The target is dynein light chain from Sphaeropleales.

Target sequence: MASGVELRKAVIKNADMSEEMQADAVDCATQALEKYNIEKDIAAYIKKEFDKKYNPTWHCIVGRNFGSYVTHETKHFIYFYLGQVAILLFKSG

Starting antibody Fv, its heavy and light chains each numbered sequentially: VH: QVQLQQSGAELARPGASVKLSCKATGYTITDQFIQWVKQRPGQGMEWIGAIDPQINLIRYTQKFKGKATLTADKSSSTAFMQLRSLASEDSAVYYCARPGDDPEDYGMAYWGQGTTLTVSS VL: QAVVTQESALTTSPGETVTLTCRSSTGAVTENSGANWVQEKPDHLFTGLIGGTSNRVPGVPARFSGSLIGDKAALTITGAQTEDEAIYFCALGYKGVIVFGGGTKLTVL

Predicted complex (target, then binder):
Amino acid sequence: MASGVELRKAVIKNADMSEEMQADAVDCATQALEKYNIEKDIAAYIKKEFDKKYNPTWHCIVGRNFGSYVTHETKHFIYFYLGQVAILLFKSG
Amino acid sequence: QVQLQQSGAELARPGASVKLSCKATGYTITDQFIQWVKQRPGQGMEWIGAIDPQINLIRYTQKFKGKATLTADKSSSTAFMQLRSLASEDSAVYYCARPGDDPEDYGMAYWGQGTTLTVSS
Amino acid sequence: QAVVTQESALTTSPGETVTLTCRSSTGAVTENSGANWVQEKPDHLFTGLIGGTSNRVPGVPARFSGSLIGDKAALTITGAQTEDEAIYFCALGYKGVIVFGGGTKLTVL
């Protein structure tokens, strides 16, 4: 499905996150989109990988059109698009 | 107009390192991946890897992991490829390329003119 | 490991329609393969023609079109011209990298 998705440029809408962690988020989301078609499963994959690498507790929302208002730990927030899919990833709690 | 201007020909000895450059003009370098390709006579085209300069996201074909290092300098709008431990098989023409502007375009729409690297004993 | 296969050579005449194909050893080429086509003319002059299967690069003549035909990517030149004599490479995405075909030498007589 997503053999070419890995070269699709992420559109970063808002980030409070190191460049290295932003790259990990985009890479992780790219891998999730290669494996899953259902937004819930994509979000679960990303959240679990970030909990593993960067410690709990991460939250991830994946969709096309949604509003959000969240509280997050400093330096642990990103909102970006891969194609038409919006991804919100942040740490809280 | 998008242009990718590559550095001039390089002559190197075995075991040395070289750093090739690819200067982007006509667009903001952080807007697109920069891709790198190797062409040897009779060997066809080999994709080396790509860098997203915005977040330093880098991909390599397995063969080139450890051989090539991709970097980018946003302030000079220049992407770089360093090749280490040079050997005769590294003699080739090296190109940089970037995708078209369509977000669904994963290709190599715009190409640099190439940099010839000769590794001689 | 993916192998991308193209015809080694094709011959056509000015005004004729010719189709070049691009096959993957790993399965059918799909829109997700992101097929792209590149023209190489003498002295290493590379020009992108088609990306994302069918998206023509700005400035590329309309006679060049890209598509999927069956399980392959295809580049069609409708009304070939003598200046279209060149080597044409396709490239496909596979597991996060790009794999080139061997190239097709198109002769226009």

All structures and changes in binding described here are predictions, not measurements.

## Variant 1

Problem: Heavy F33 (CDR-H1) rests against target L7 and K9. Heavy Y106 (CDR-H3) contacts target G4 and hydrogen-bonds to R8. What does heavy F33→W / Y106→P do?

Solution: The pair is computed to be favorable and becomes the reference. Heavy W33 keeps the target L7 contact and hydrogen-bonds to the L7 and R8 backbone, while heavy P106 retains only target G4. Tryptophan's ring NH, which phenylalanine lacks, may help, though neither change is tested alone.

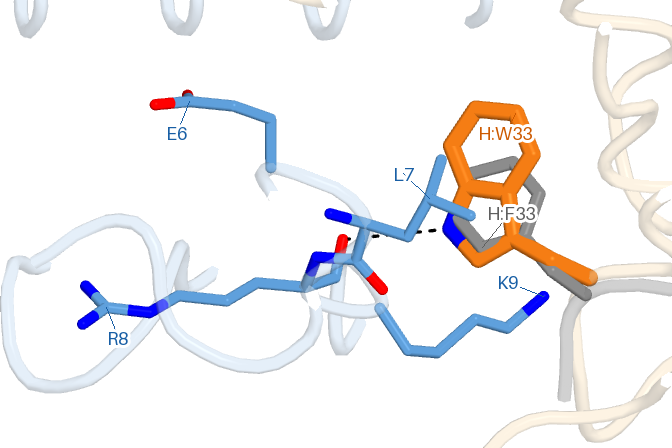
Heavy F33→W, with the old side chain gray, the new one orange and target E6 through K9 blue. These views use one predicted model apiece and draw its polar contacts as dashes; the text goes by what most predictions agree on, which may be fewer bonds.

## Variant 2

Problem: In CDR-H2, heavy Q54 hydrogen-bonds to target K9, and heavy I55 lies against target helix residues Q22, A23 and V26. How does heavy Q54→D / I55→V fare?

Solution: Computed binding goes down sharply, and the reference stays. No reliable complex emerges, but both shorter side chains may fall short of their partners.

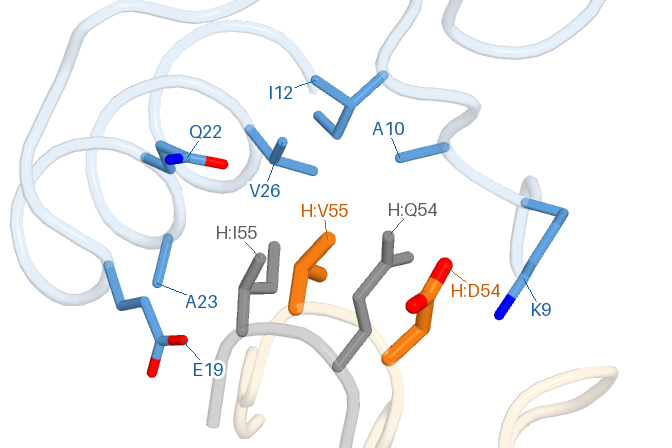
Heavy Q54→D / I55→V near target K9, Q22, A23 and V26.

## Variant 3

Problem: Heavy I55 meets the target helix, and heavy E104 (CDR-H3) forms a salt bridge with target R8. What follows from heavy I55→T / E104→D?

Solution: It is predicted to be very damaging, leaving the binding geometry uncertain. Threonine offers less hydrophobic surface and aspartate less reach, and either could matter.

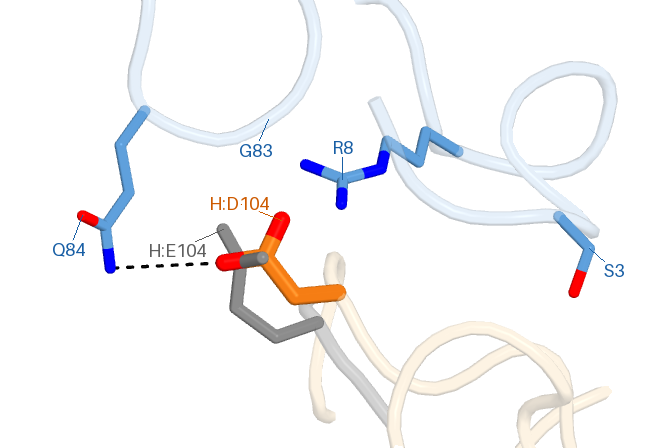
Heavy E104→D beside target R8, G83 and Q84.

## Variant 4

Problem: Heavy D52 (CDR-H2) makes a salt bridge with target K9, while light G96 (CDR-L3) grazes target E6 and E34. What about heavy D52→T / light G96→R?

Solution: The variant greatly underperforms in silico and cannot be placed reliably. Losing the charge facing target K9 is one plausible cause, and crowding by arginine is another.

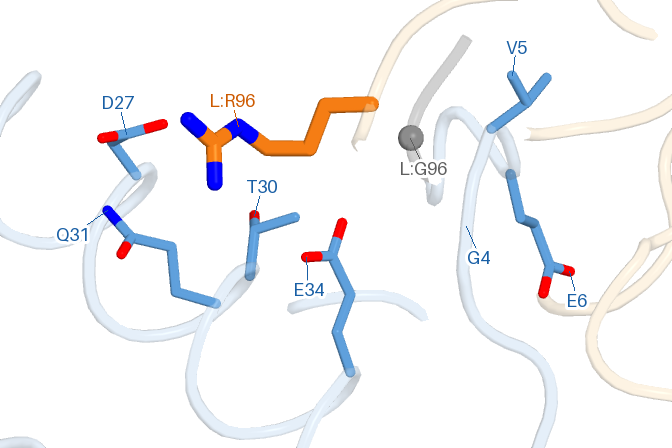
Light G96→R with target E6, D27 and E34.

## Variant 5

Problem: Heavy Q54 hydrogen-bonds to target K9, and nearby heavy N56 only brushes target E19. How does heavy Q54→L / N56→Q compare with the reference?

Solution: The modelled interaction gets much weaker, with no dependable structure. Leucine's side chain cannot hydrogen-bond to lysine, which may contribute.

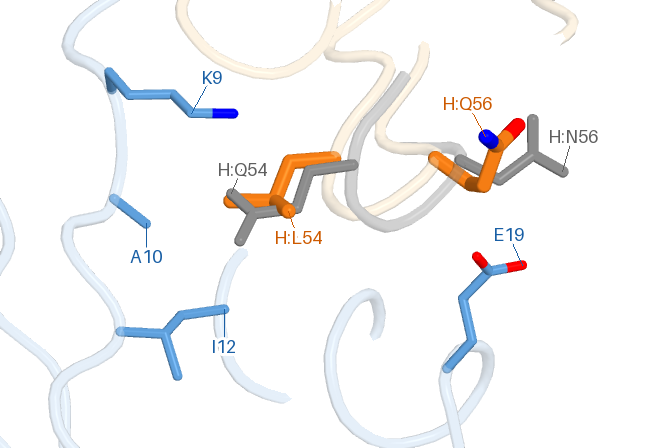
Heavy Q54→L / N56→Q, overlaid on the reference pose, near target K9 and E19.

## Variant 6

Problem: Heavy Q35 (CDR-H1) and A50 (CDR-H2) both touch target L7. What happens with the bulkier heavy Q35→W / A50→L?

Solution: The pair is predicted to be tolerated, without displacing the reference. Both positions largely lose target L7, and heavy T30 and W33 lose hydrogen bonds to target K9 and R8. New contacts may compensate: heavy W33 leans on target E6 and R8, and heavy E104 hydrogen-bonds to target Q84.

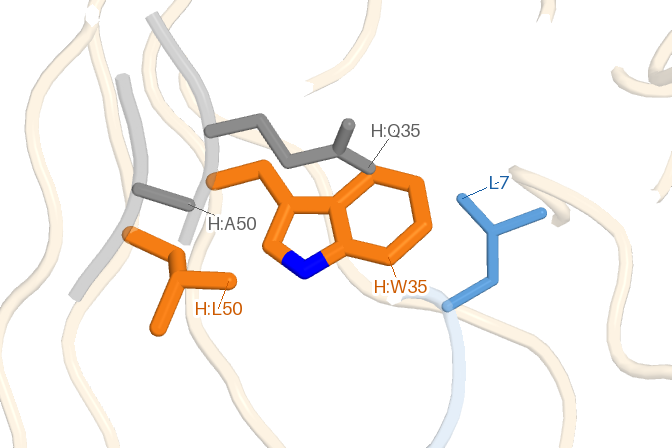
Heavy Q35→W / A50→L around target L7.

## Variant 7

Problem: Heavy D52 pairs with target K9, and light I98 (CDR-L3) skims target L7. What does heavy D52→V / light I98→V bring?

Solution: It is computed to be strongly unfavorable, and its placement is unresolved. As in variant 4, the lost salt bridge is a suspect, but a second change clouds the comparison.

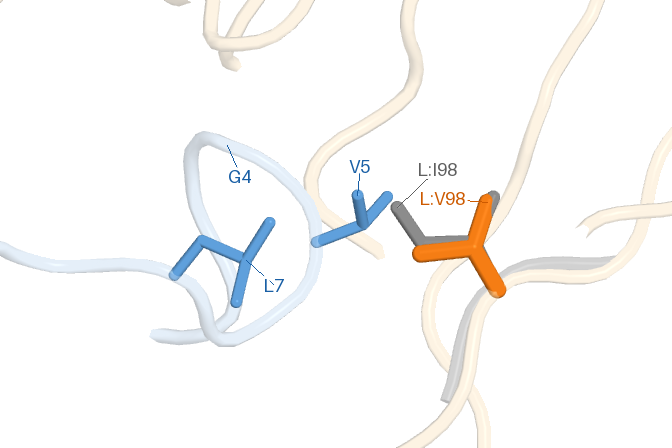
Light I98→V, overlaid on the reference pose, with target G4, V5 and L7.

## Variant 8

Problem: Heavy E104 pairs with target R8, while heavy D105 has no lasting target partner. How does heavy E104→W / D105→H fare?

Solution: Computed binding stays about level, so the reference remains. Heavy W104 lies against target A2, R8 and G83 and makes a backbone hydrogen bond with R8, while heavy H105 grazes target E6 and R8. These contacts may offset the missing salt bridge.

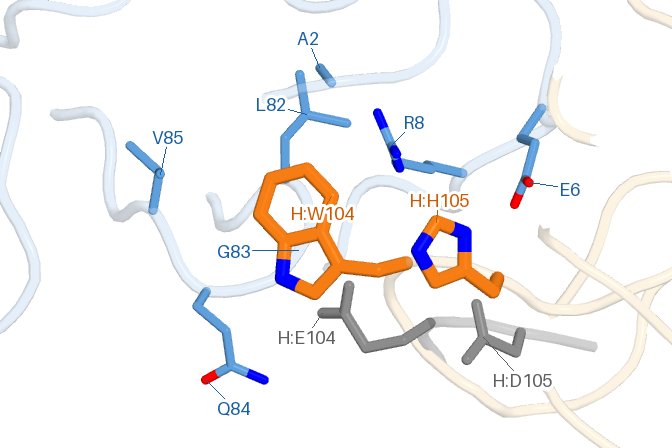
Heavy E104→W / D105→H among target A2, E6, R8 and G83.

## Variant 9

Problem: Heavy L57 (CDR-H2) covers target A23, V26 and D27, and heavy P106 touches target G4. What comes of heavy L57→A / P106→G?

Solution: The modelled interaction gets far weaker. Heavy A57 loses the helix, heavy G106 only brushes target E6, and heavy I55 loses target Q22 and A23. Reduced hydrophobic contact and a more flexible CDR-H3 are both plausible reasons.

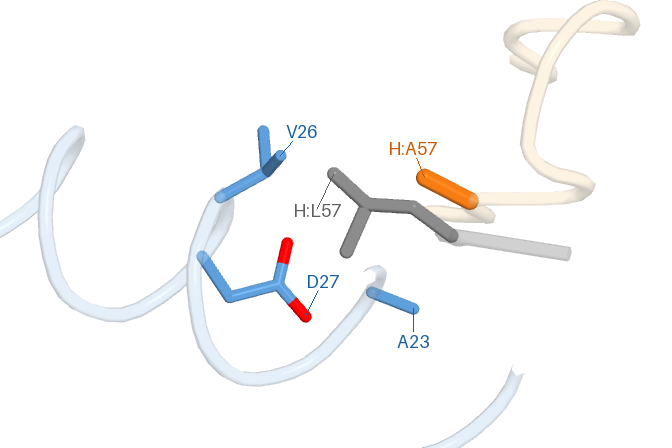
Heavy L57→A facing target A23, V26 and D27.

## Variant 10

Problem: Heavy I55 spans target Q22, A23 and V26, whereas heavy D105 lacks a consistent contact. What does heavy I55→V / D105→G do?

Solution: It underperforms the reference in silico. Heavy V55 keeps only target V26, and heavy G105 finds no partner. The binder shifts, gaining a salt bridge from heavy R59 to target E34 but losing one from heavy K74 to target E19. Valine may be too small here.

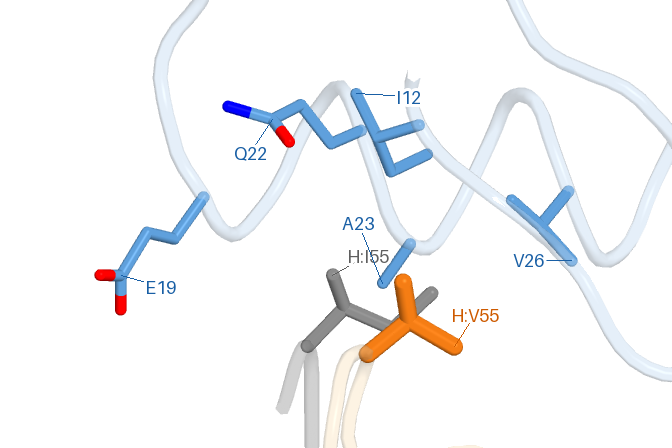
Heavy I55→V opposite target Q22, A23 and V26.

## Variant 11

Problem: Heavy A50 touches target L7, and heavy I55 sits on the target helix. What about heavy A50→G / I55→V?

Solution: Computed binding goes down. Heavy G50 loses target L7, heavy V55 meets target A10 and V26, and the shifted binder loses the hydrogen bond from heavy Q54 to target K9. Every variant with heavy V55 has fallen behind, which implicates valine without isolating it.

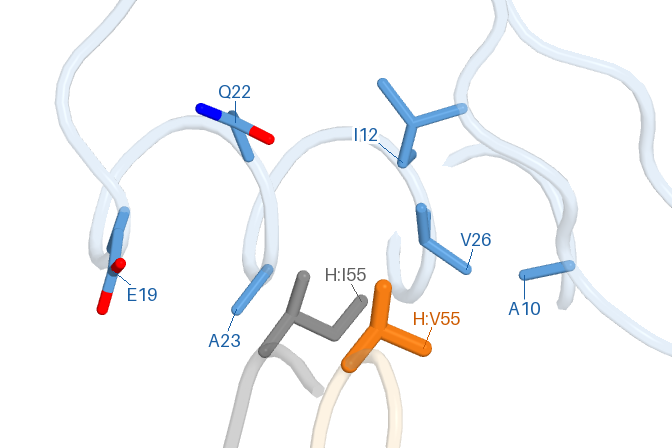
Heavy I55→V with target A10, Q22, A23 and V26.

## Variant 12

Problem: Heavy I55 contacts the target helix, and light G93 (CDR-L3) just reaches target V5. How does heavy I55→E / light G93→P compare?

Solution: It is predicted to be severely damaging, with no trustworthy arrangement of the complex. A charge may suit nonpolar target A23 and V26 poorly, and proline could distort CDR-L3.

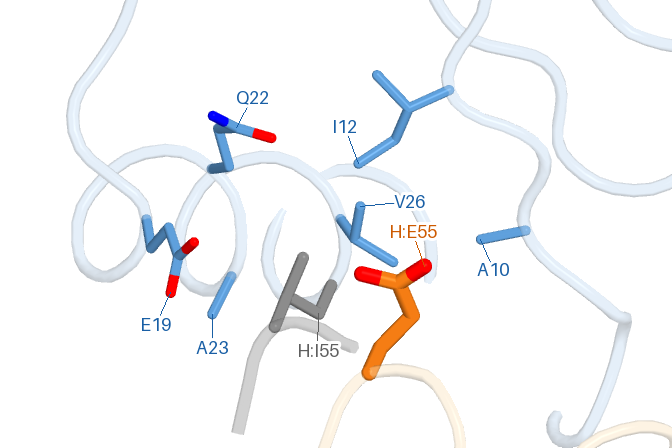
Heavy I55→E near target I12, E19, A23 and V26.

## Variant 13

Problem: Light S33 (CDR-L1) grazes target V5, and light Y94 (CDR-L3) makes no lasting target contact. What follows from light S33→N / Y94→L?

Solution: The variant outperforms the reference in silico and replaces it. Neither changed residue gains a contact, so direct interactions do not explain this. The loops may settle differently: heavy G107 gains a backbone hydrogen bond to target E6, light N36 meets target V5, and light I98 meets target G4.

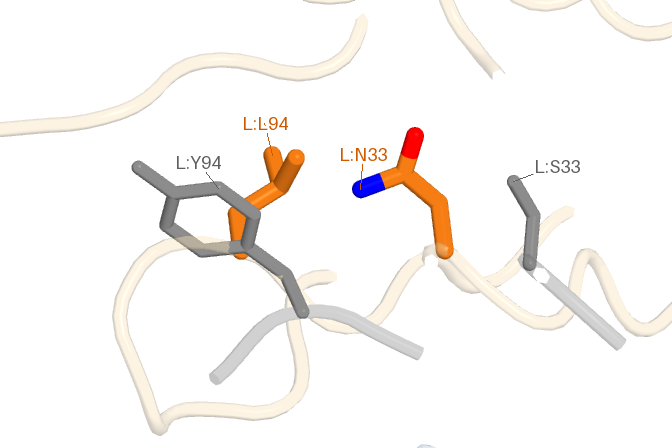
Light S33→N / Y94→L, with no target residue close enough to draw.

## Variant 14

Problem: Heavy Q54 hydrogen-bonds to target K9, and light L92 (CDR-L3) skims target V5. What happens with heavy Q54→F / light L92→I?

Solution: The pair is computed to be highly unfavorable and yields no reliable complex. Aspartate, leucine and phenylalanine at heavy 54 all accompany large predicted losses, suggesting that glutamine's length and polarity both matter.

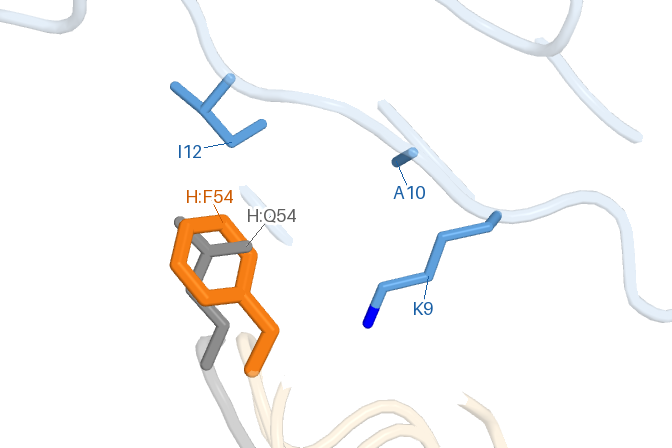
Heavy Q54→F beside target K9, A10 and I12.

## Variant 15

Problem: Heavy I55 lies against target Q22, A23 and V26, and light N33 brushes target V5. What does heavy I55→L / light N33→S do?

Solution: It is predicted to be advantageous and becomes the reference. Heavy L55 keeps target A23 and V26 and trades Q22 for I12, on a strand. The restored light S33 grazes target S3 and V5. Leucine's branching may fit this hydrophobic patch better, though the reversion could contribute.

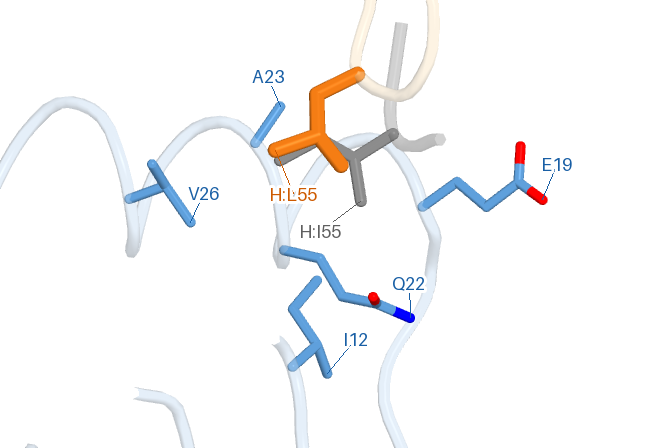
Heavy I55→L among target I12, Q22, A23 and V26.

## What the predictions favor

Variant 15 is the best overall, far outperforming the start in silico with a confidently predicted interface. It carries heavy F33→W / I55→L / Y106→P and light Y94→L.

Final sequence: VH: QVQLQQSGAELARPGASVKLSCKATGYTITDQWIQWVKQRPGQGMEWIGAIDPQLNLIRYTQKFKGKATLTADKSSSTAFMQLRSLASEDSAVYYCARPGDDPEDPGMAYWGQGTTLTVSS VL: QAVVTQESALTTSPGETVTLTCRSSTGAVTENSGANWVQEKPDHLFTGLIGGTSNRVPGVPARFSGSLIGDKAALTITGAQTEDEAIYFCALGLKGVIVFGGGTKLTVL

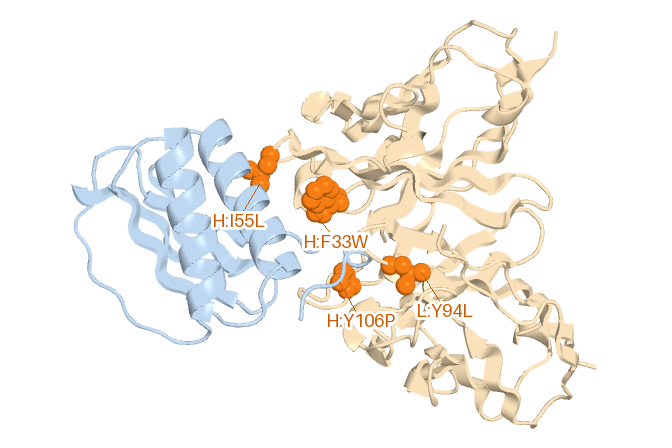
The final complex, with the target pale blue, the binder pale orange and side chains that differ from the start as orange spheres.

Because changes come in pairs, preferences at single positions are inferences. Along the target loop from G4 to K9, the predictions favor tryptophan at heavy 33, which covers target L7 and bonds to the backbone, together with proline at heavy 106. They favor an acid at heavy 52 and glutamine at heavy 54 around target K9. Near target R8, heavy 104 accepts glutamate or tryptophan. Leucine at light 94 may help indirectly.

On target I12, A23 and V26, the predictions favor leucines at heavy 55 and 57, with heavy R59 pairing with neighboring target D27. They argue against smaller or polar side chains on that hydrophobic patch, against replacing the CDR-H2 partners of target K9 and, more tentatively, against proline at light 93 or arginine at light 96.